Fitting a minibinder to a strand edge and a greasy loop

This site posed a mixed chemical problem: an exposed strand edge offered backbone hydrogen bonds, while a neighbouring hydrophobic loop, flanked by arginines, called for both nonpolar cover and charge pairing. The target was a DUF2793 domain-containing protein from Alphaproteobacteria. All structures and binding effects here are computed estimates that experiments would have to confirm.

Target sequence: MDQFKNRASGLDSPGYNAASLAPDDGNDLAYVTRAVWVGVAGDLSVVLASGDAVTFKNASGWMPLRVKRLNATDTTASDVVGVW

Starting binder: SSFFTIDLNNPDDVAYFASMIKDEKEELEAELKEAEEEAEDDEDGDGSKERIKFLKDLIKSYDKQIKKYEKLLSS

This is the structural model for those sequences.
């Protein structure tokens, strides 16, 4: 596990892990998320833990998503933080 | 594996997403209850207190989102 994932912003680090998510069409996240926070609204293209590929258009704020991969293609949202 | 699109400006998709948030909130509430019961015997369990706070904050955030989306559905 990369120790820097546990050192994300830290402002709301109350006993959980959080990391900024870099969109990447070719690689799954190191951990499946519990939830995702979208800081700058936009489209969010993800592969869920189920394997389903879903694009959420106009996503913002907390999303109750168990995300396995955040795709770069079709993602226009930014400041995306995964928690697990 | 399937592929589909959910548009959070579309009322039908918003209704579905609000239902997802409500279902996840219920799961968080069950986890919170379990975490609080487990913490009863651990007065020095700082990790348990942090997890409990995280669950409470996330539930509160989901309540705000549910209210936002329900307002959109009624307009």
């Amino acid at each position: 596990m990369d120790q820097f994932k546990n050192r994300a912003s830290g402002l709301d680090s109350p006993g959980y892990n959080a990391a900024s998510l870099a969109p990447d069409d070719g690689n799954d996240l190191a951990y499946v998320t519990r939830a995702v926070w979208v800081g700058v609204a936009g489209d969010l293209s993800v592969v869920l833990a189920s394997g389903d590929a879903v694009t959420f258009k106009n996503a913002s704020g907390w999303m109750p998503l168990r995300v396995k991969r955040l795709n770069a293609t079709d993602t226009t949202a930014s400041d995306v933080v995964g928690v697990w | 594996s399937s592929f589909f699109t959910i548009d959070l400006n579309n009322p039908d998709d918003v209704a579905y997403f609000a239902s997802m948030i409500k279902d996840e909130k219920e799961e968080l509430e069950a986890e919170l209850k379990e975490a609080e019961e487990e913490a009863e015997d651990d007065e020095d369990g700082d990790g348990s207190k942090e997890r409990i706070k995280f669950l409470k904050d996330l539930i509160k955030s989901y309540d705000k989102q549910i209210k936002k989306y329900e307002k959109l559905l009624s307009s």

The binder's N-terminal strand paired with target A53 to K57. Its first helix covered target M63 and P64 and formed salt bridges with R34 and R66, while its second lay across target Y16 and W62. Each trial mutated the best design so far, which I'll call the template. Mutations always refer to the binder.

Trial 1 combined L28F and K68A, which rendered the binder less sticky toward the target in the model. The new first-helix ring rested against target R34, which leucine had only grazed. However, alanine gave up the lysine's faint contact with target S60, and binder L8 left target N58. Either mutation could have been responsible.

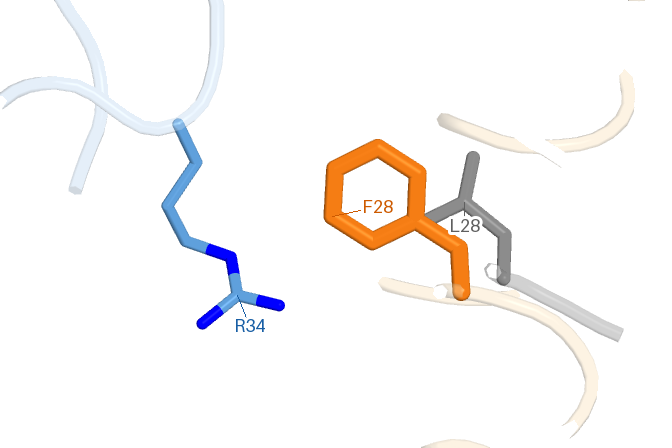
L28F beside target R34, with the old side chain gray, the new one orange and target residues blue. Dashes in these pictures mark polar contacts in a single prediction; the text goes by what most predictions agree on, which may be fewer bonds.

Trial 2 introduced F4Y, N9E and R51F, and this variant was predicted to bind more favorably than the template. Tyrosine preserved the strand pairing and the contact with target V54 while also reaching D52. Glutamate lay against target N58, as asparagine had. In the second helix, phenylalanine covered target G15 and Y16, where arginine had merely brushed G15. Added aromatic burial is a plausible reason, though no mutation was isolated. All three were carried forward.

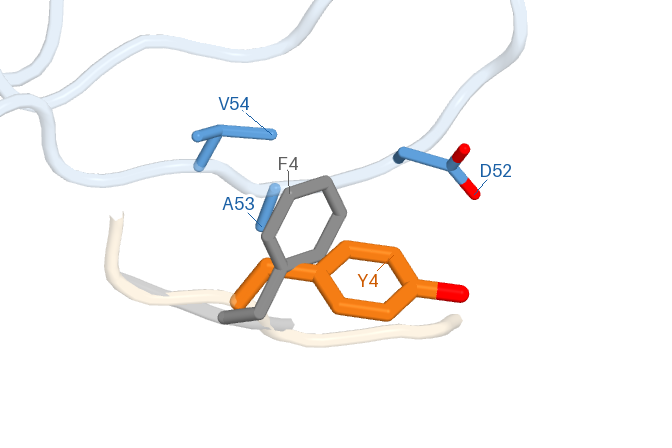
F4Y with target D52, A53 and V54.

Trial 3 paired Y4D with L58F, and the predicted effect on binding was negative. Aspartate lost the ring's contacts with target D52 and V54 and the backbone bond to A53, which binder S2 and F3 also released. A carboxylate near target D52 may have been repelled, fraying the strand. Meanwhile, binder position 58 exchanged target W62 for A35.

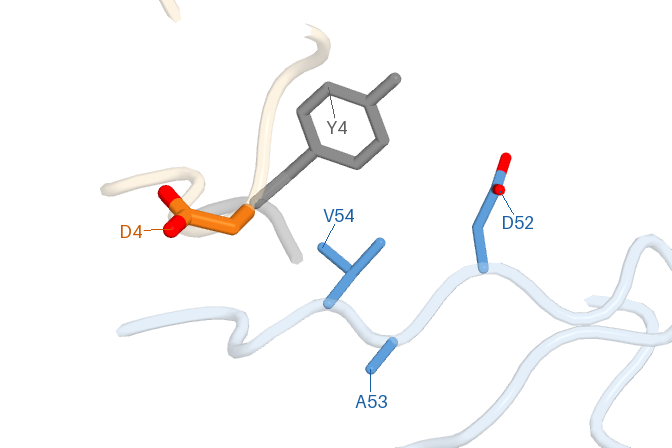
Y4D with target D52, A53 and V54.

Trial 4 tried L28F with S61A, and binding probably deteriorated, going by the prediction. This time the ring only skimmed target R34, while alanine sat against target W62 as serine had. Binder Q65 gained a hydrogen bond to the backbone of target S60, but binder F51 and F54 lost target G15 and W62, respectively, suggesting a small shift of the second helix.

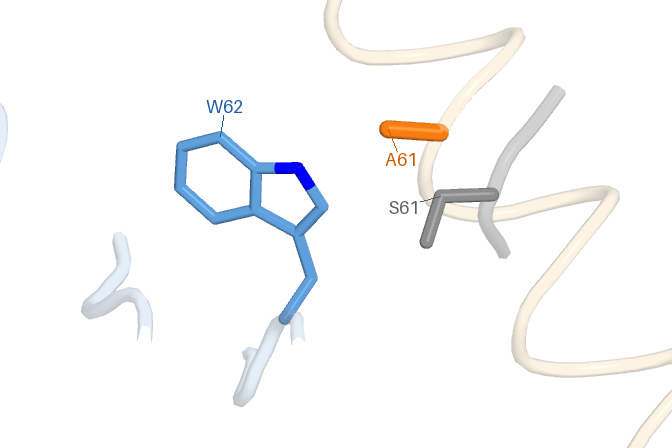
S61A next to target W62.

Trial 5 brought in A35V and S61G, which made the binder far stickier in the model. Neither alanine nor valine at binder position 35 held a steady target contact, and glycine touched target W62 less than serine had. The gains were nearby: binder L58 reached target A35, and binder Q65 met target G61 and bonded to the S60 backbone, although binder F54 left W62. Removing a side chain may have let the helix settle closer, but valine could have contributed through the fold. This became the template.

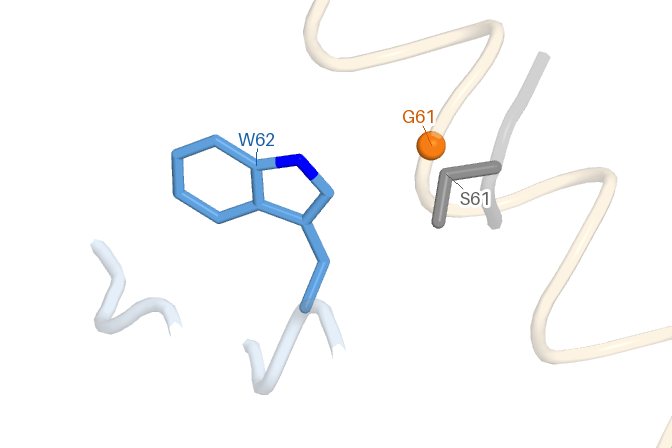
S61G next to target W62.

Trial 6 tested I6L and E9N, and the variant was computed to bind about as favorably as the template. Leucine kept the backbone bonds to target T55 and K57 and the contact with F56, but lost V54. Asparagine took over glutamate's contact with target N58, suggesting that charge there was dispensable. The template was unchanged.

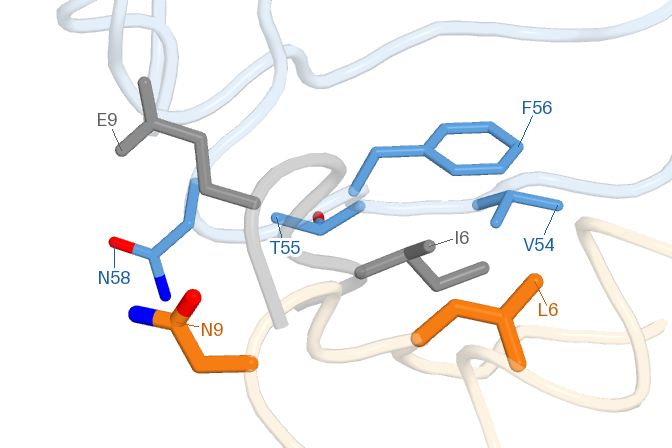
I6L and E9N with target V54, T55, F56 and N58.

Trial 7 combined L28F and L55W, with a strongly negative effect on predicted binding. Both leucines had only brushed target R34. Phenylalanine now leaned on it, and tryptophan reached target Y16 and V83. Yet binder S2 lost its backbone bonds to target D52 and A53, and binder L58 left target A35. The extra bulk may have levered the binder out of position.

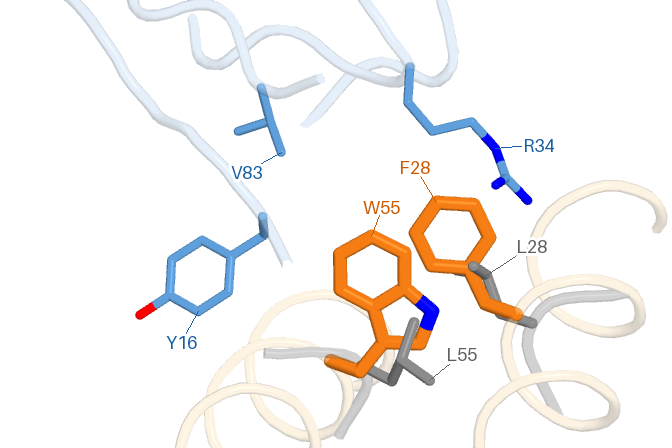
L55W and L28F with target Y16, R34 and V83.

Trial 8 made F17L, F54A and D57F, and modelled binding deteriorated. Leucine still covered target M63 and P64 but fell short of F56. Alanine retained target Y16 while losing R34 and V83. The new ring at binder position 57 found target W62, where aspartate had made no lasting contact, but apparently could not compensate for the aromatics removed.

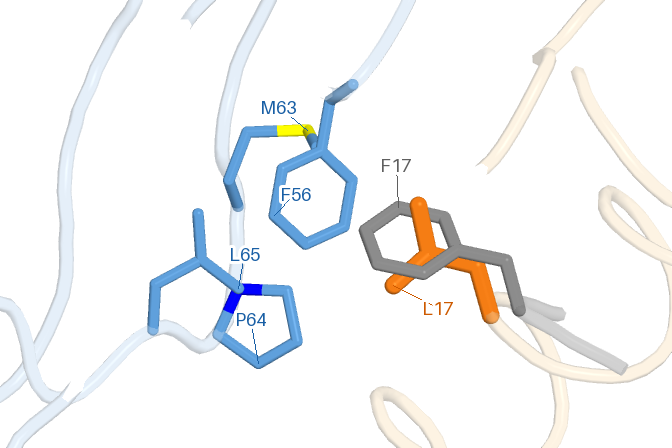
F17L with target F56, M63, P64 and L65.

Trial 9 introduced S1V and K53R, leaving the binder much less sticky in the prediction. Valine barely reached target G51, against which the terminal serine had rested, and arginine lost the lysine's marginal contact with target R7. Such small contact changes do not explain so large a drop.

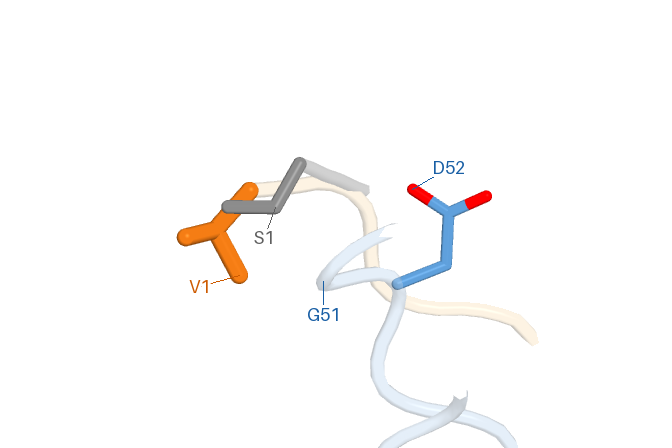
S1V near target G51 and D52.

Trial 10 paired L8S with E24Q, and simulations predicted that the variant would bind far less favorably than the template. Just past the binder's strand, leucine had nestled against target A59 and M63 and made a backbone bond to K57. Serine kept only a glancing touch on K57, and neighbouring binder D7 and E9 lost target N58. Glutamine stayed against target R66, but without the salt bridge or the P64 contact. A hydrophobic anchor and a charge pair disappeared together, so their costs could not be separated.

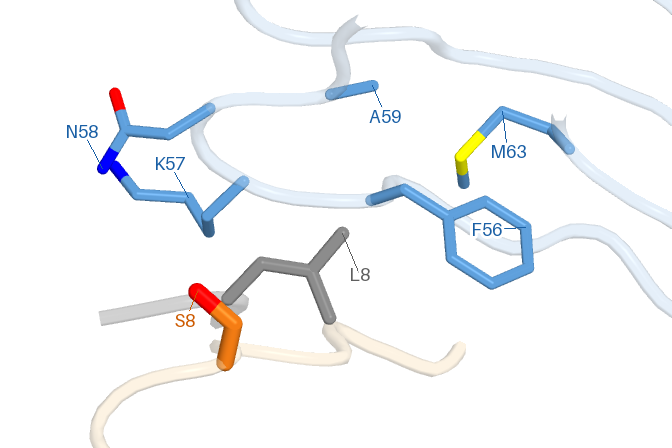
L8S with target F56, K57, N58, A59 and M63.

Trial 11 tested E50D and L58Y, and the computed effect on binding was strongly negative. The shorter aspartate lost target P14, while tyrosine touched target A35 and W62 just as leucine had. A larger, more polar ring may have fitted poorly there, though the contacts alone did not show why.

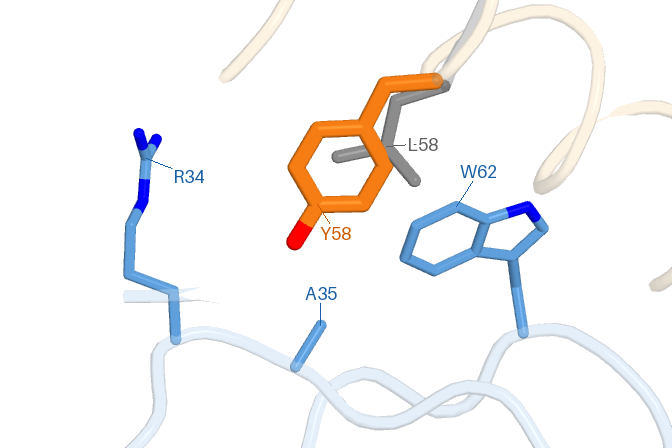
L58Y with target R34, A35 and W62, the old binder laid onto the new pose.

Trial 12 tried E24W and Y62R, and binding was predicted to deteriorate. Tryptophan spread over target L48, P64, L65 and R66 but gave up the R66 salt bridge. Arginine hydrogen-bonded to the backbone of target R34 and P64 but abandoned the tyrosine's contact with target W62. Binder L58 also lost target A35 and W62. The new contacts seemingly did not repay the lost charge pair and tryptophan cover.

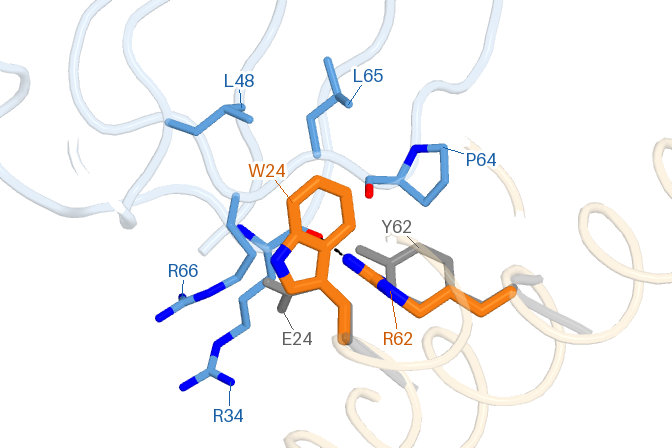
Y62R and E24W with target R34, L48, P64, L65 and R66, the old binder laid onto the new pose.

Trial 13 combined I6L, K53Q and Q65N, rendering the modelled binder far less sticky. Leucine kept all of isoleucine's contacts, and binder position 53 merely traded a faint touch on target R7 for one on S13. Asparagine, shorter than glutamine, lost the bonds to the backbone of target S60 and W62 and lay against P64 instead. That made Q65N the likeliest cause, though it was not isolated.

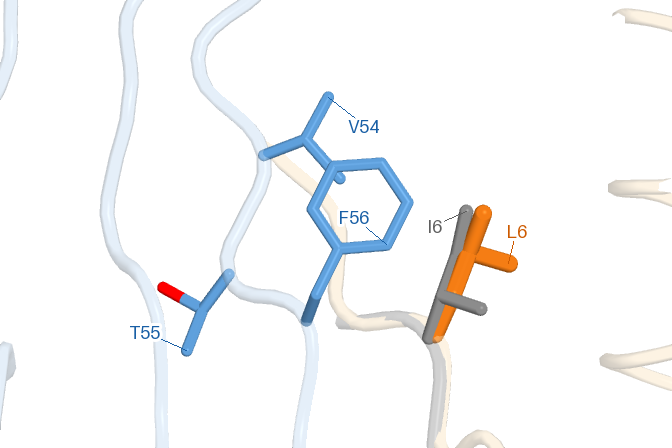
I6L with target V54, T55 and F56.

Trial 14 paired I6L with A18L, and the variant was predicted to bind more favorably than the template. Binder L6 retained the strand pairing and target F56 but lost V54, and binder L8 left target A59. Binder position 18, in the first helix, had no steady target contact before or after. The contacts did not explain the gain, although better packing within the binder is possible. Both mutations were carried forward.

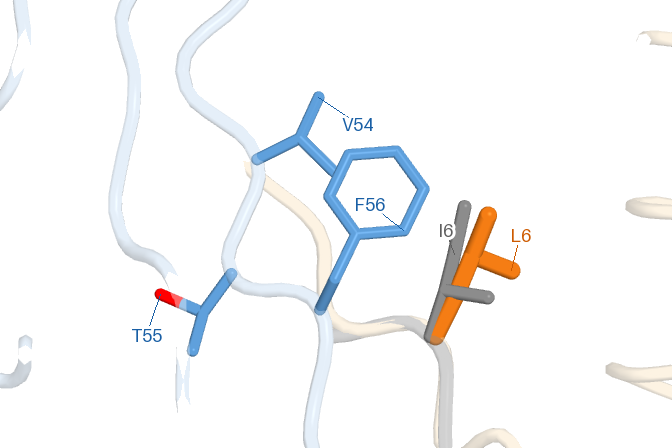
I6L with target V54, T55 and F56.

Trial 15 made S2N and D23T, and the predicted effect on binding was neutral. Asparagine kept the backbone pairing with target A53 but lost the bond to D52, while binder position 23 stayed clear of the target. Neither mutation was kept.

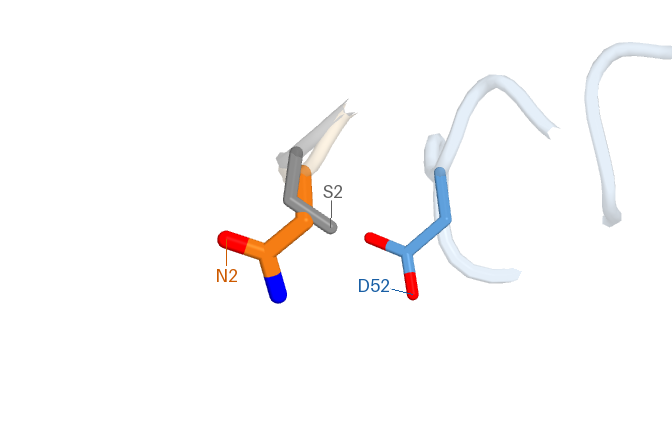
S2N near target D52.

Trial 16 tested S2N, D41A and E50A, and computed binding persisted essentially unchanged. Here asparagine kept both of serine's backbone bonds, to target D52 and A53. Binder position 41 remained off the interface, and alanine at position 50 still touched target P14, suggesting that the acid was unnecessary. The template stood.

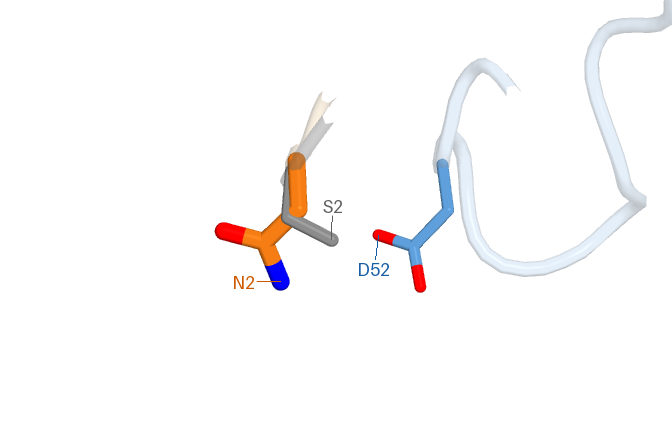
S2N near target D52.

The overall best design came from trial 14 and carried F4Y, I6L, N9E, A18L, A35V, R51F and S61G. It was predicted to bind far better than the start, with a confidently modelled interface.

Final binder: SSFYTLDLENPDDVAYFLSMIKDEKEELEAELKEVEEEAEDDEDGDGSKEFIKFLKDLIKGYDKQIKKYEKLLSS

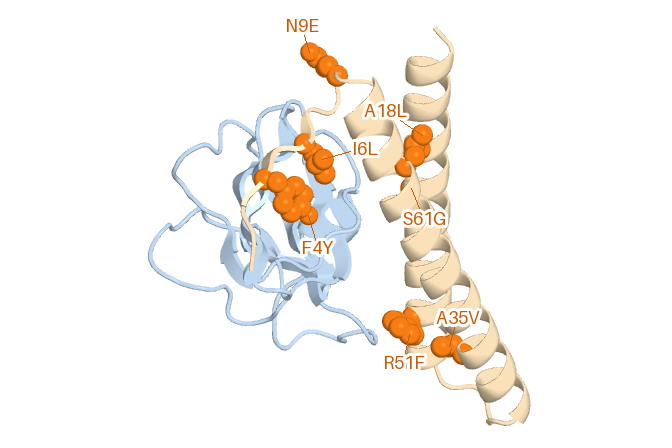
The whole final complex, target pale blue and binder pale orange, with side chains that differ from the start as orange spheres.

So what did this target want? The predictions favored an intact strand along target A53 to K57, with an aromatic at binder position 4, leucine or isoleucine at 6, and leucine at 8 reaching target M63. They favored binder F17 over target M63 and P64, and binder F51 and F54 around target Y16. Around target W62, the preferred binder set was a compact L58, an aromatic Y62, glycine at 61 and a glutamine at 65 long enough to reach the target backbone. Binder E24 and E31 supplied acids for target R66 and R34, while binder positions 2, 9, 23 and 41 looked tolerant.

The predictions disfavored variants with an acid at binder position 4, rings at 28, 55 or 58, shortened hydrophobic anchors, or no salt bridge to target R66. Since mutations always came in groups, those preferences remain inferences. Extra contacts often accompanied weaker predicted binding when they came at the expense of the strand pairing or the fit around target W62.